# Side-chain replacements in a minibinder against an SF3b component

The target is a component of the SF3b subcomplex of the U2 snRNP, or possibly one domain of it.

Target sequence: MPPIRTRNKRKPPPDGFDDIEDTLLEFENKMKDAENAPHDGKRRNEVLWPIFQISHQRSRYIYDMYLKEGISRDLYDWLLKNKYADPLLIAKWKKQGYEKLCCLKCIQTKETNFGSTCICRVPKARMTGGNAVECVNCGCHGCASSD

Starting minibinder: MSRRMSEREIEEEISDLMDLIDFLFDIYGDDEDREELEEYVEIILEGVPEEVRERFREFLRRFIERRRRRR

Computed backbone of the complex, before any changes:
């Protein structure tokens, strides 16, 4: 019944939260399932892939809802403040070339070779050899905007 | 193994960082959000390449001062 809460001193959600609450609960349930899933036979990074995927999907849902005017600016801001979406990831999606970025780790210097980006960032048209792409952080098969 | 950034590359990185800062201040600009905004700024600074860090701090300081004076 009550909405998802992240801190004790939370203001009530603005109008419109009820319209998306069920979808947000679905994301929460998926996250709980992913956190509790068995890890047998999985590589260390593969254990985290569903966590990053669900986090990305939730942030994408909220951002796209805002862009198509399906939620108000007040509700959008409230959702970001309450950790329903990653504002740093959304900020990158606003930059040309990053519209489909799968996660921030793929472009951070500490998570890649110094000055390099993850292979999932290379456009498929520029791939040589036809190799399958698999993001080390989230398992996606490419997130270049030109794809 | 690593390559040093050119002056143009440093300037472009700082521009991108300041766009991110502007976005965050639009969301977290109220006094009650100050602690959370400071946490995000710290995360950004940890990820900033060494070559741009000092200049980014300077632009950030000027940006904060301008927003405090502007009403």
């Amino acid at each position: 019944m009550p909405p998802i809460r992240t801190r004790n001193k939370r203001k009530p959600p603005p109008d419109g939260f009820d319209d998306i609450e069920d979808t947000l609960l679905e994301f929460e349930n998926k996250m709980k399932d992913a956190e509790n899933a068995p890890h047998d036979g999985k590589r260390r990074n593969e254990v985290l892939w569903p966590i990053f995927q669900i986090s990305h999907q939730r942030s994408r849902y909220i951002y796209d809802m805002y862009l198509k005017e399906g939620i108000s600016r007040d509700l959008y801001d409230w959702l970001l403040k309450n950790k329903y979406a990653d504002p740093l990831l959304i900020a990158k999606w606003k930059k040309q070339g990053y519209e489909k970025l799968c996660c921030l780790k793929c472009i951070q210097t500490k998570e890649t070779n110094f000055g390099s980006t993850c292979i999932c960032r290379v456009p498929k048209a520029r791939m040589t050899g036809g190799n399958a792409v698999e993001c080390v952080n989230c398992g996606c098969h490419g997130c270049a905007s030109s794809d | 193994m690593s390559r040093r950034m050119s002056e143009r590359e440093i300037e472009e990185e700082i521009s991108d960082l300041m766009d991110l800062i502007d976005f965050l201040f639009d969301i977290y600009g109220d006094d009650e959000d100050r602690e959370e905004l400071e946490e995000y700024v710290e995360i950004i600074l940890e990820g900033v390449p060494e070559e741009v860090r000092e200049r980014f701090r300077e632009f950030l300081r000027r940006f904060i001062e301008r927003r405090r004076r502007r009403r």

All structures and binding changes described here are computed predictions, not laboratory measurements.

Round 1. With Glu36Arg and Glu51Lys, the binder is predicted to bind much more weakly. Glu36, in helix 2, forms a salt bridge with target Lys83, whereas Glu51 in helix 3 makes no lasting contact. The variant has no reliable docked structure, possibly because arginine turns an attraction to Lys83 into repulsion. The starting design remains the parent sequence, the best so far, on which the next round builds.

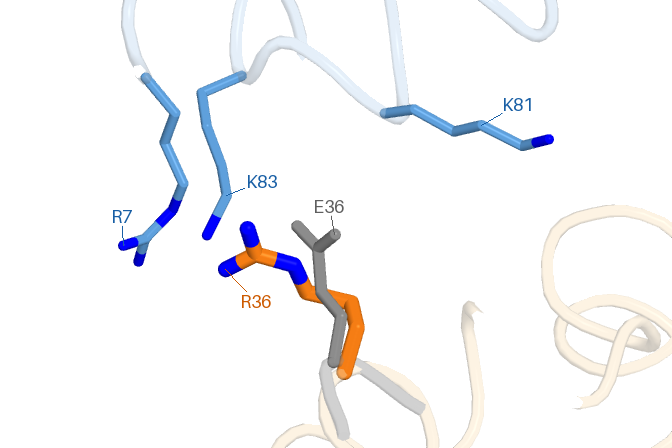
Glu36Arg near target Lys81 and Lys83, overlaid on the parent pose, with the old side chain gray, the new one orange and target residues blue. Here and below, any dashes link polar atoms that lie close in one sampled model; some don't hold up in repeat predictions, and the text doesn't count them.

Round 2. Tyr28Met and Glu32Ala are expected to reduce affinity sharply and are dropped. Tyr28, in helix 1, lies against target Lys81 and Pro87 and hydrogen-bonds to the Leu80 backbone, while Glu32 in helix 2 pairs with target Lys11. Loss of either the flat ring or the charge could explain why the variant cannot be placed with confidence.

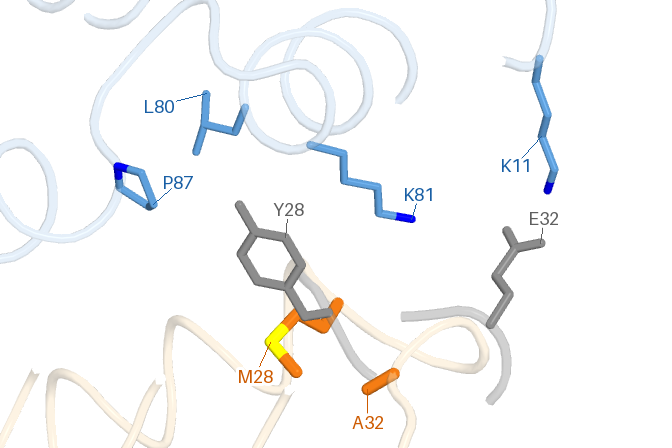
Tyr28Met and Glu32Ala overlaid on the parent pose, with target Lys11, Leu80, Lys81 and Pro87.

Round 3. Combining Leu24Ala with Tyr28Lys gives a binder predicted to bind far more weakly, so the parent sequence stands. Leu24, in helix 1, covers target Pro87 and Leu88. No dependable pose emerges, but alanine probably leaves a gap there, and lysine would bring positive charge close to target Lys81.

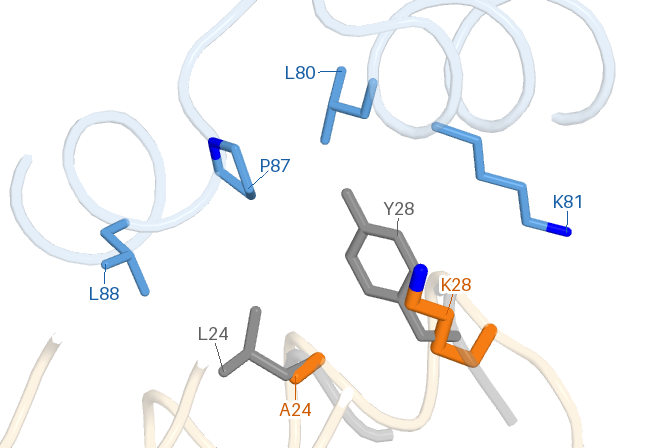
Leu24Ala and Tyr28Lys overlaid on the parent pose, with target Leu80, Lys81, Pro87 and Leu88.

Round 4. Arg3Tyr and Leu24Tyr are expected to reduce affinity greatly, and neither is kept. Arg3, in a loop, only grazes target Phe114, making the replacement of Leu24 the likelier cause. The variant's docking is uncertain, though a rigid phenol ring may be too bulky for the space beside target Pro87 and Leu88.

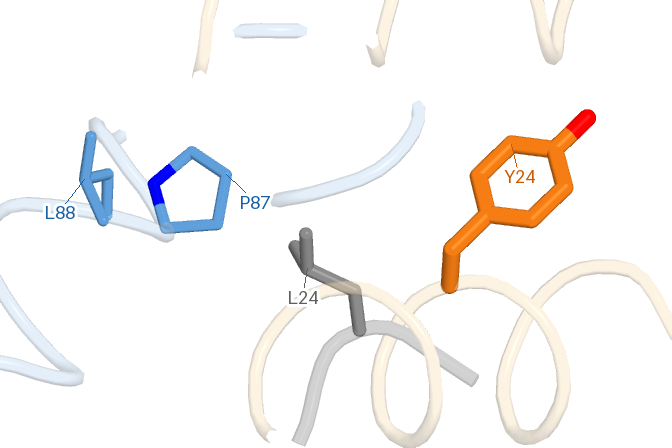
Leu24Tyr beside target Pro87 and Leu88.

Round 5. The variant carrying Phe23Leu and Asp33Asn is predicted to bind much more weakly and is set aside. Phe23, in helix 1, spans target Pro87, Ala91 and Lys94, and Asp33 in helix 2 rests against target Lys81 in a salt bridge. Leucine offers less surface and asparagine no charge, and either could account for the lack of a well-defined complex.

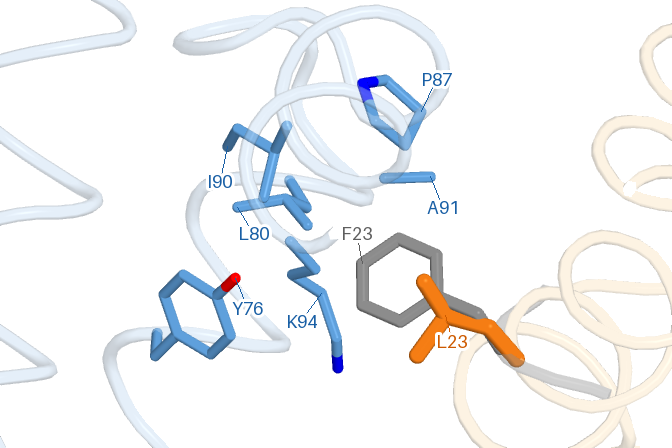
Phe23Leu overlaid on the parent pose, with target Pro87, Ile90, Ala91 and Lys94.

Round 6. Phe23Arg with Leu24Phe is expected to reduce affinity steeply, leaving the parent sequence unchanged. Both original residues meet target Pro87, and the variant finds no convincing pose. Arginine would put a cation near target Lys94, while phenylalanine may crowd position 24, as suspected for tyrosine.

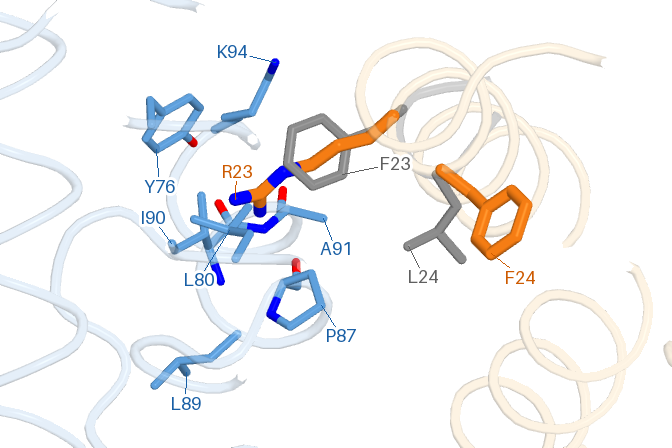
Phe23Arg and Leu24Phe overlaid on the parent pose, with target Pro87, Ala91 and Lys94.

Round 7. After Leu20Ala and Leu24Ala, the binder is predicted to bind far more weakly, and the pair is discarded. These leucines sit one turn apart in helix 1, and both touch target Leu88. Trimming them to methyl groups presumably strips away hydrophobic contact, although the new arrangement is unresolved.

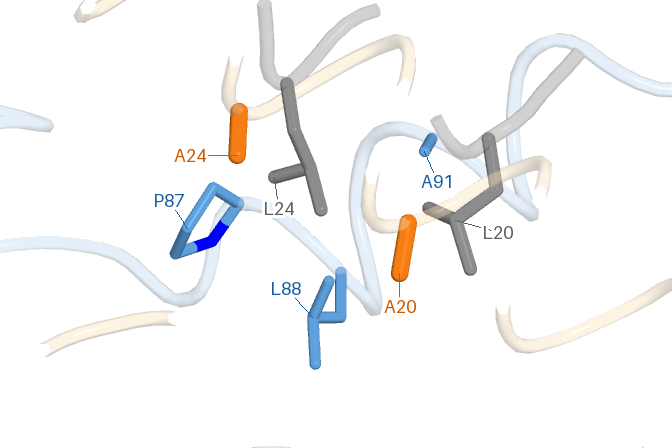
Leu20Ala and Leu24Ala facing target Pro87, Leu88 and Ala91.

Round 8. Tyr40Phe and Ile44Phe are expected to reduce affinity substantially and are not retained. In helix 2, Tyr40 contacts target Pro87 and Leu88, and Ile44 contacts Leu88. No trustworthy complex is obtained. A rigid ring may fit poorly at position 44, but a role for the lost Tyr40 hydroxyl cannot be excluded.

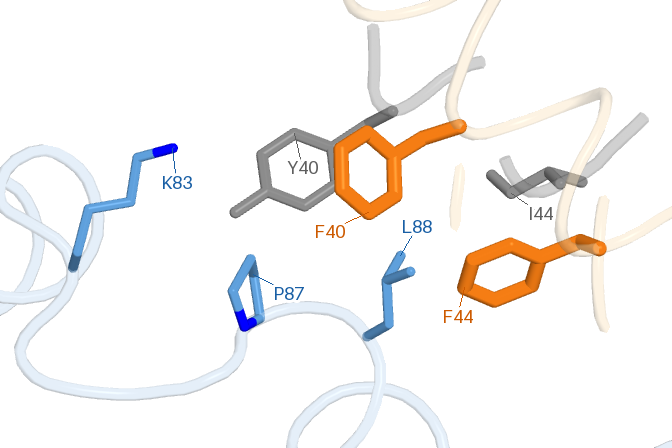
Tyr40Phe and Ile44Phe overlaid on the parent pose, with target Lys83, Pro87 and Leu88.

Round 9. A binder with Phe23His and Asp33Glu is predicted to bind more weakly, so the parent sequence is kept. Histidine is smaller and more polar than phenylalanine and may suit the surface around target Pro87 and Ala91 less well. Glutamate preserves the charge facing target Lys81 but lengthens its reach. With the pose in doubt, neither new contact can be assessed.

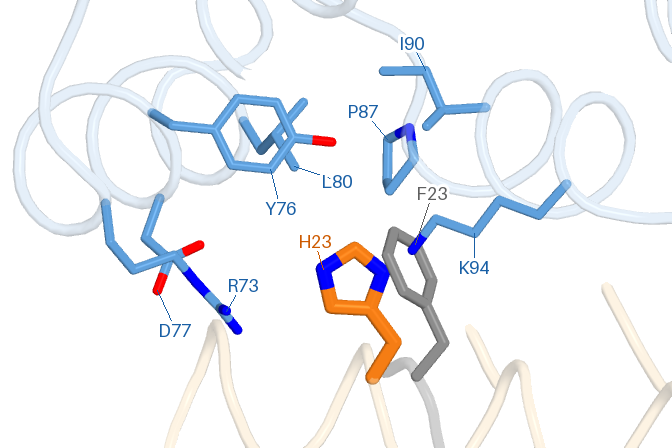
Phe23His near target Leu80, Pro87, Ile90 and Lys94.

Round 10. Tyr40Gln and Phe59Arg are expected to reduce affinity and are also dropped. Glutamine removes the ring lying on target Pro87 and Leu88. Phe59, in helix 3, has no persistent target contact, but a charge there could disturb the binder's own fold. The variant's placement is too uncertain to separate these explanations.

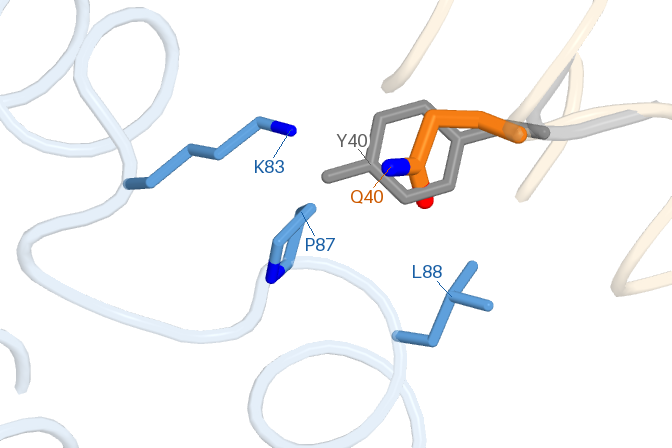
Tyr40Gln near target Lys83, Pro87 and Leu88.

Round 11. With Met1His and Tyr28Phe, the binder is predicted to bind more tightly and becomes the parent sequence. Neither residue at position 1, in the terminal loop, engages the target consistently. Phe28 still rests on target Lys81 but loses the hydrogen bond to Leu80 and the contact with Pro87, so the contacts do not explain the gain. Alongside the methionine and lysine variants, the result suggests that the ring matters more than the hydroxyl.

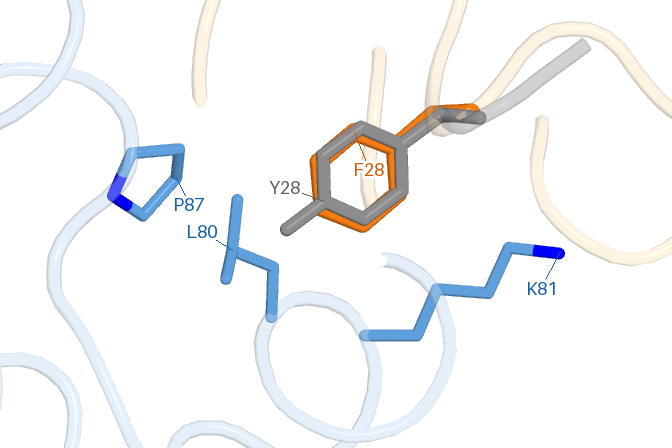
Tyr28Phe beside target Leu80, Lys81 and Pro87.

Round 12. Leu20Ile and Glu36Met are expected to enhance affinity, and both are carried forward. Position 20 shifts its contact from target Leu88 to Ala91. Glu36, which by now only brushes target Lys81 and Lys83, gives way to a methionine that lies against both, and binder Phe28 gains contact with target Leu80. Methionine plausibly suits the hydrocarbon stems of the lysines without the repulsion arginine would bring, although its contribution is not isolated.

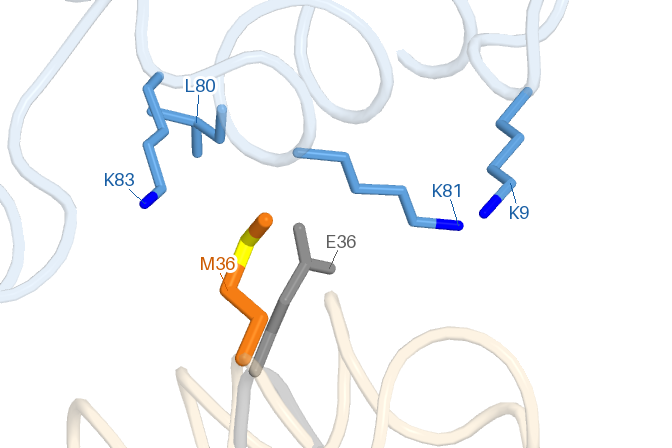
Glu36Met beside target Leu80, Lys81 and Lys83.

Round 13. The Ile27Val and Glu32Ile variant is predicted to bind much more weakly than the updated parent sequence, which is retained. Ile27, in helix 1, sits against target Leu80 and Lys81, and valine may fall short of them. As in round 2, the salt bridge from Glu32 to target Lys11 is removed and no reliable pose results, so either replacement could be responsible.

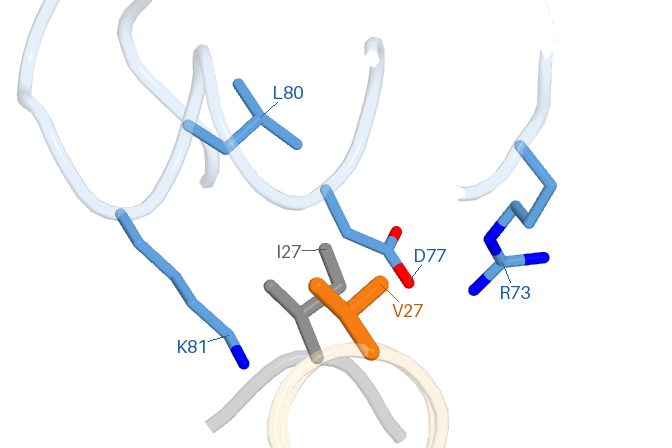
Ile27Val overlaid on the parent pose, with target Asp77, Leu80 and Lys81.

Round 14. Asp16Glu and Phe23Gln are expected to reduce affinity markedly and are rejected. Asp16, in helix 1, pairs with target Lys95, and glutamate keeps that charge. Phe23 now touches target Ile90 as well as Pro87, Ala91 and Lys94. The docking is unresolved, but loss of this broad nonpolar contact seems the likelier cause, consistent with the other replacements at position 23.

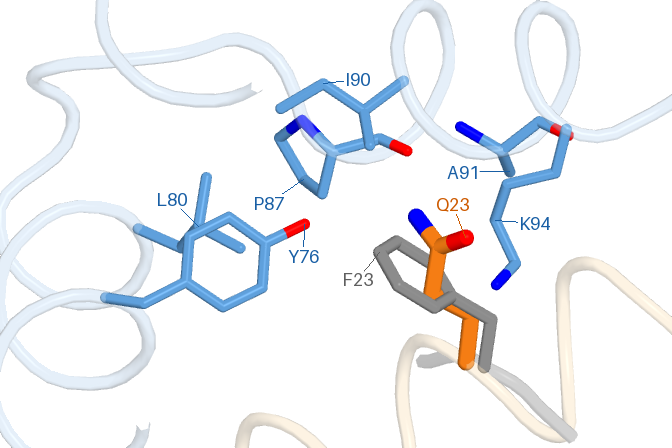
Phe23Gln overlaid on the parent pose, with target Pro87, Ile90, Ala91 and Lys94.

Round 15. Introducing Asp19Trp and Ile20Asn yields a binder predicted to bind far more weakly, and the parent sequence stays. Tryptophan removes a second helix 1 salt bridge to target Lys95, while asparagine puts a polar amide where Ile20 meets target Ala91. Either could explain why the variant fails to dock convincingly.

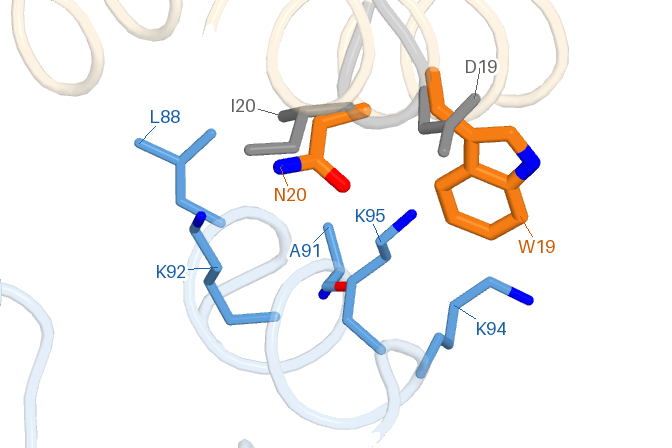
Asp19Trp and Ile20Asn overlaid on the parent pose, with target Leu88, Ala91 and Lys95.

Round 16. Ile43Arg and Ile44Met are expected to enhance affinity, and the variant becomes the parent sequence. Both helix 2 positions keep their contact with target Leu88, and Arg43 adds a salt bridge to target Asp86. Elsewhere, binder Asp30 gains a salt bridge to target Lys81, while binder Glu39 loses one to target Lys83. Arginine probably suits this spot because its stem covers the leucine as its tip reaches the acid, and flexible methionine may fit where phenylalanine would not.

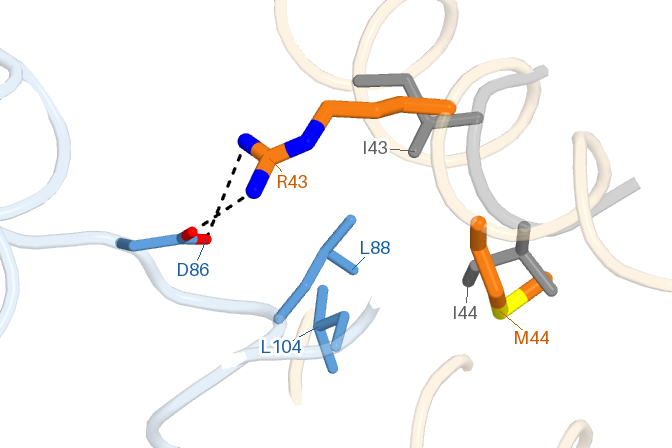
Ile43Arg and Ile44Met beside target Asp86, Leu88 and Leu104.

The best design overall comes from round 16 and carries Met1His, Leu20Ile, Tyr28Phe, Glu36Met, Ile43Arg and Ile44Met. It is predicted to bind much more tightly than the starting design, with a confidently modelled interface.

Final sequence: HSRRMSEREIEEEISDLMDIIDFLFDIFGDDEDREMLEEYVERMLEGVPEEVRERFREFLRRFIERRRRRR

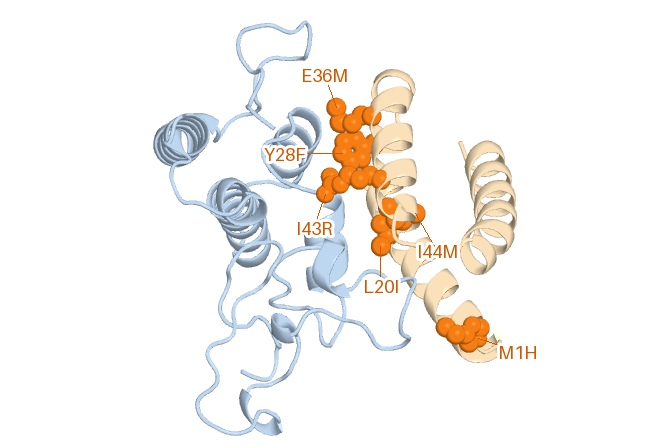
The final complex, with the target pale blue, the binder pale orange and side chains that differ from the start as orange spheres.

Because all replacements were made in pairs, the preferences at single positions are inferences. The predictions favor nonpolar coverage of the target's helical surface at Leu80, Pro87, Leu88, Ile90 and Ala91. On binder helix 1, this means phenylalanine at 23 and 28, leucine at 24, and isoleucine at 20 and 27. On helix 2, it means Tyr40 and Met44 over target Leu88, with Met36 along the stem of target Lys81.

Around this patch, the predictions favor complementary charges: binder Asp16 and Asp19 for target Lys95, Asp30 and Asp33 for target Lys81, and Arg43 for target Asp86. Binder Glu32 may also be worth keeping, although its salt bridge is not among the final contacts. They disfavor small or polar residues at binder positions 20 and 23, either alanine or an aromatic ring at 24, and a rigid ring at 44. Positive charges at 23, 28 or 36, where they would face the target's lysines, also appear best avoided.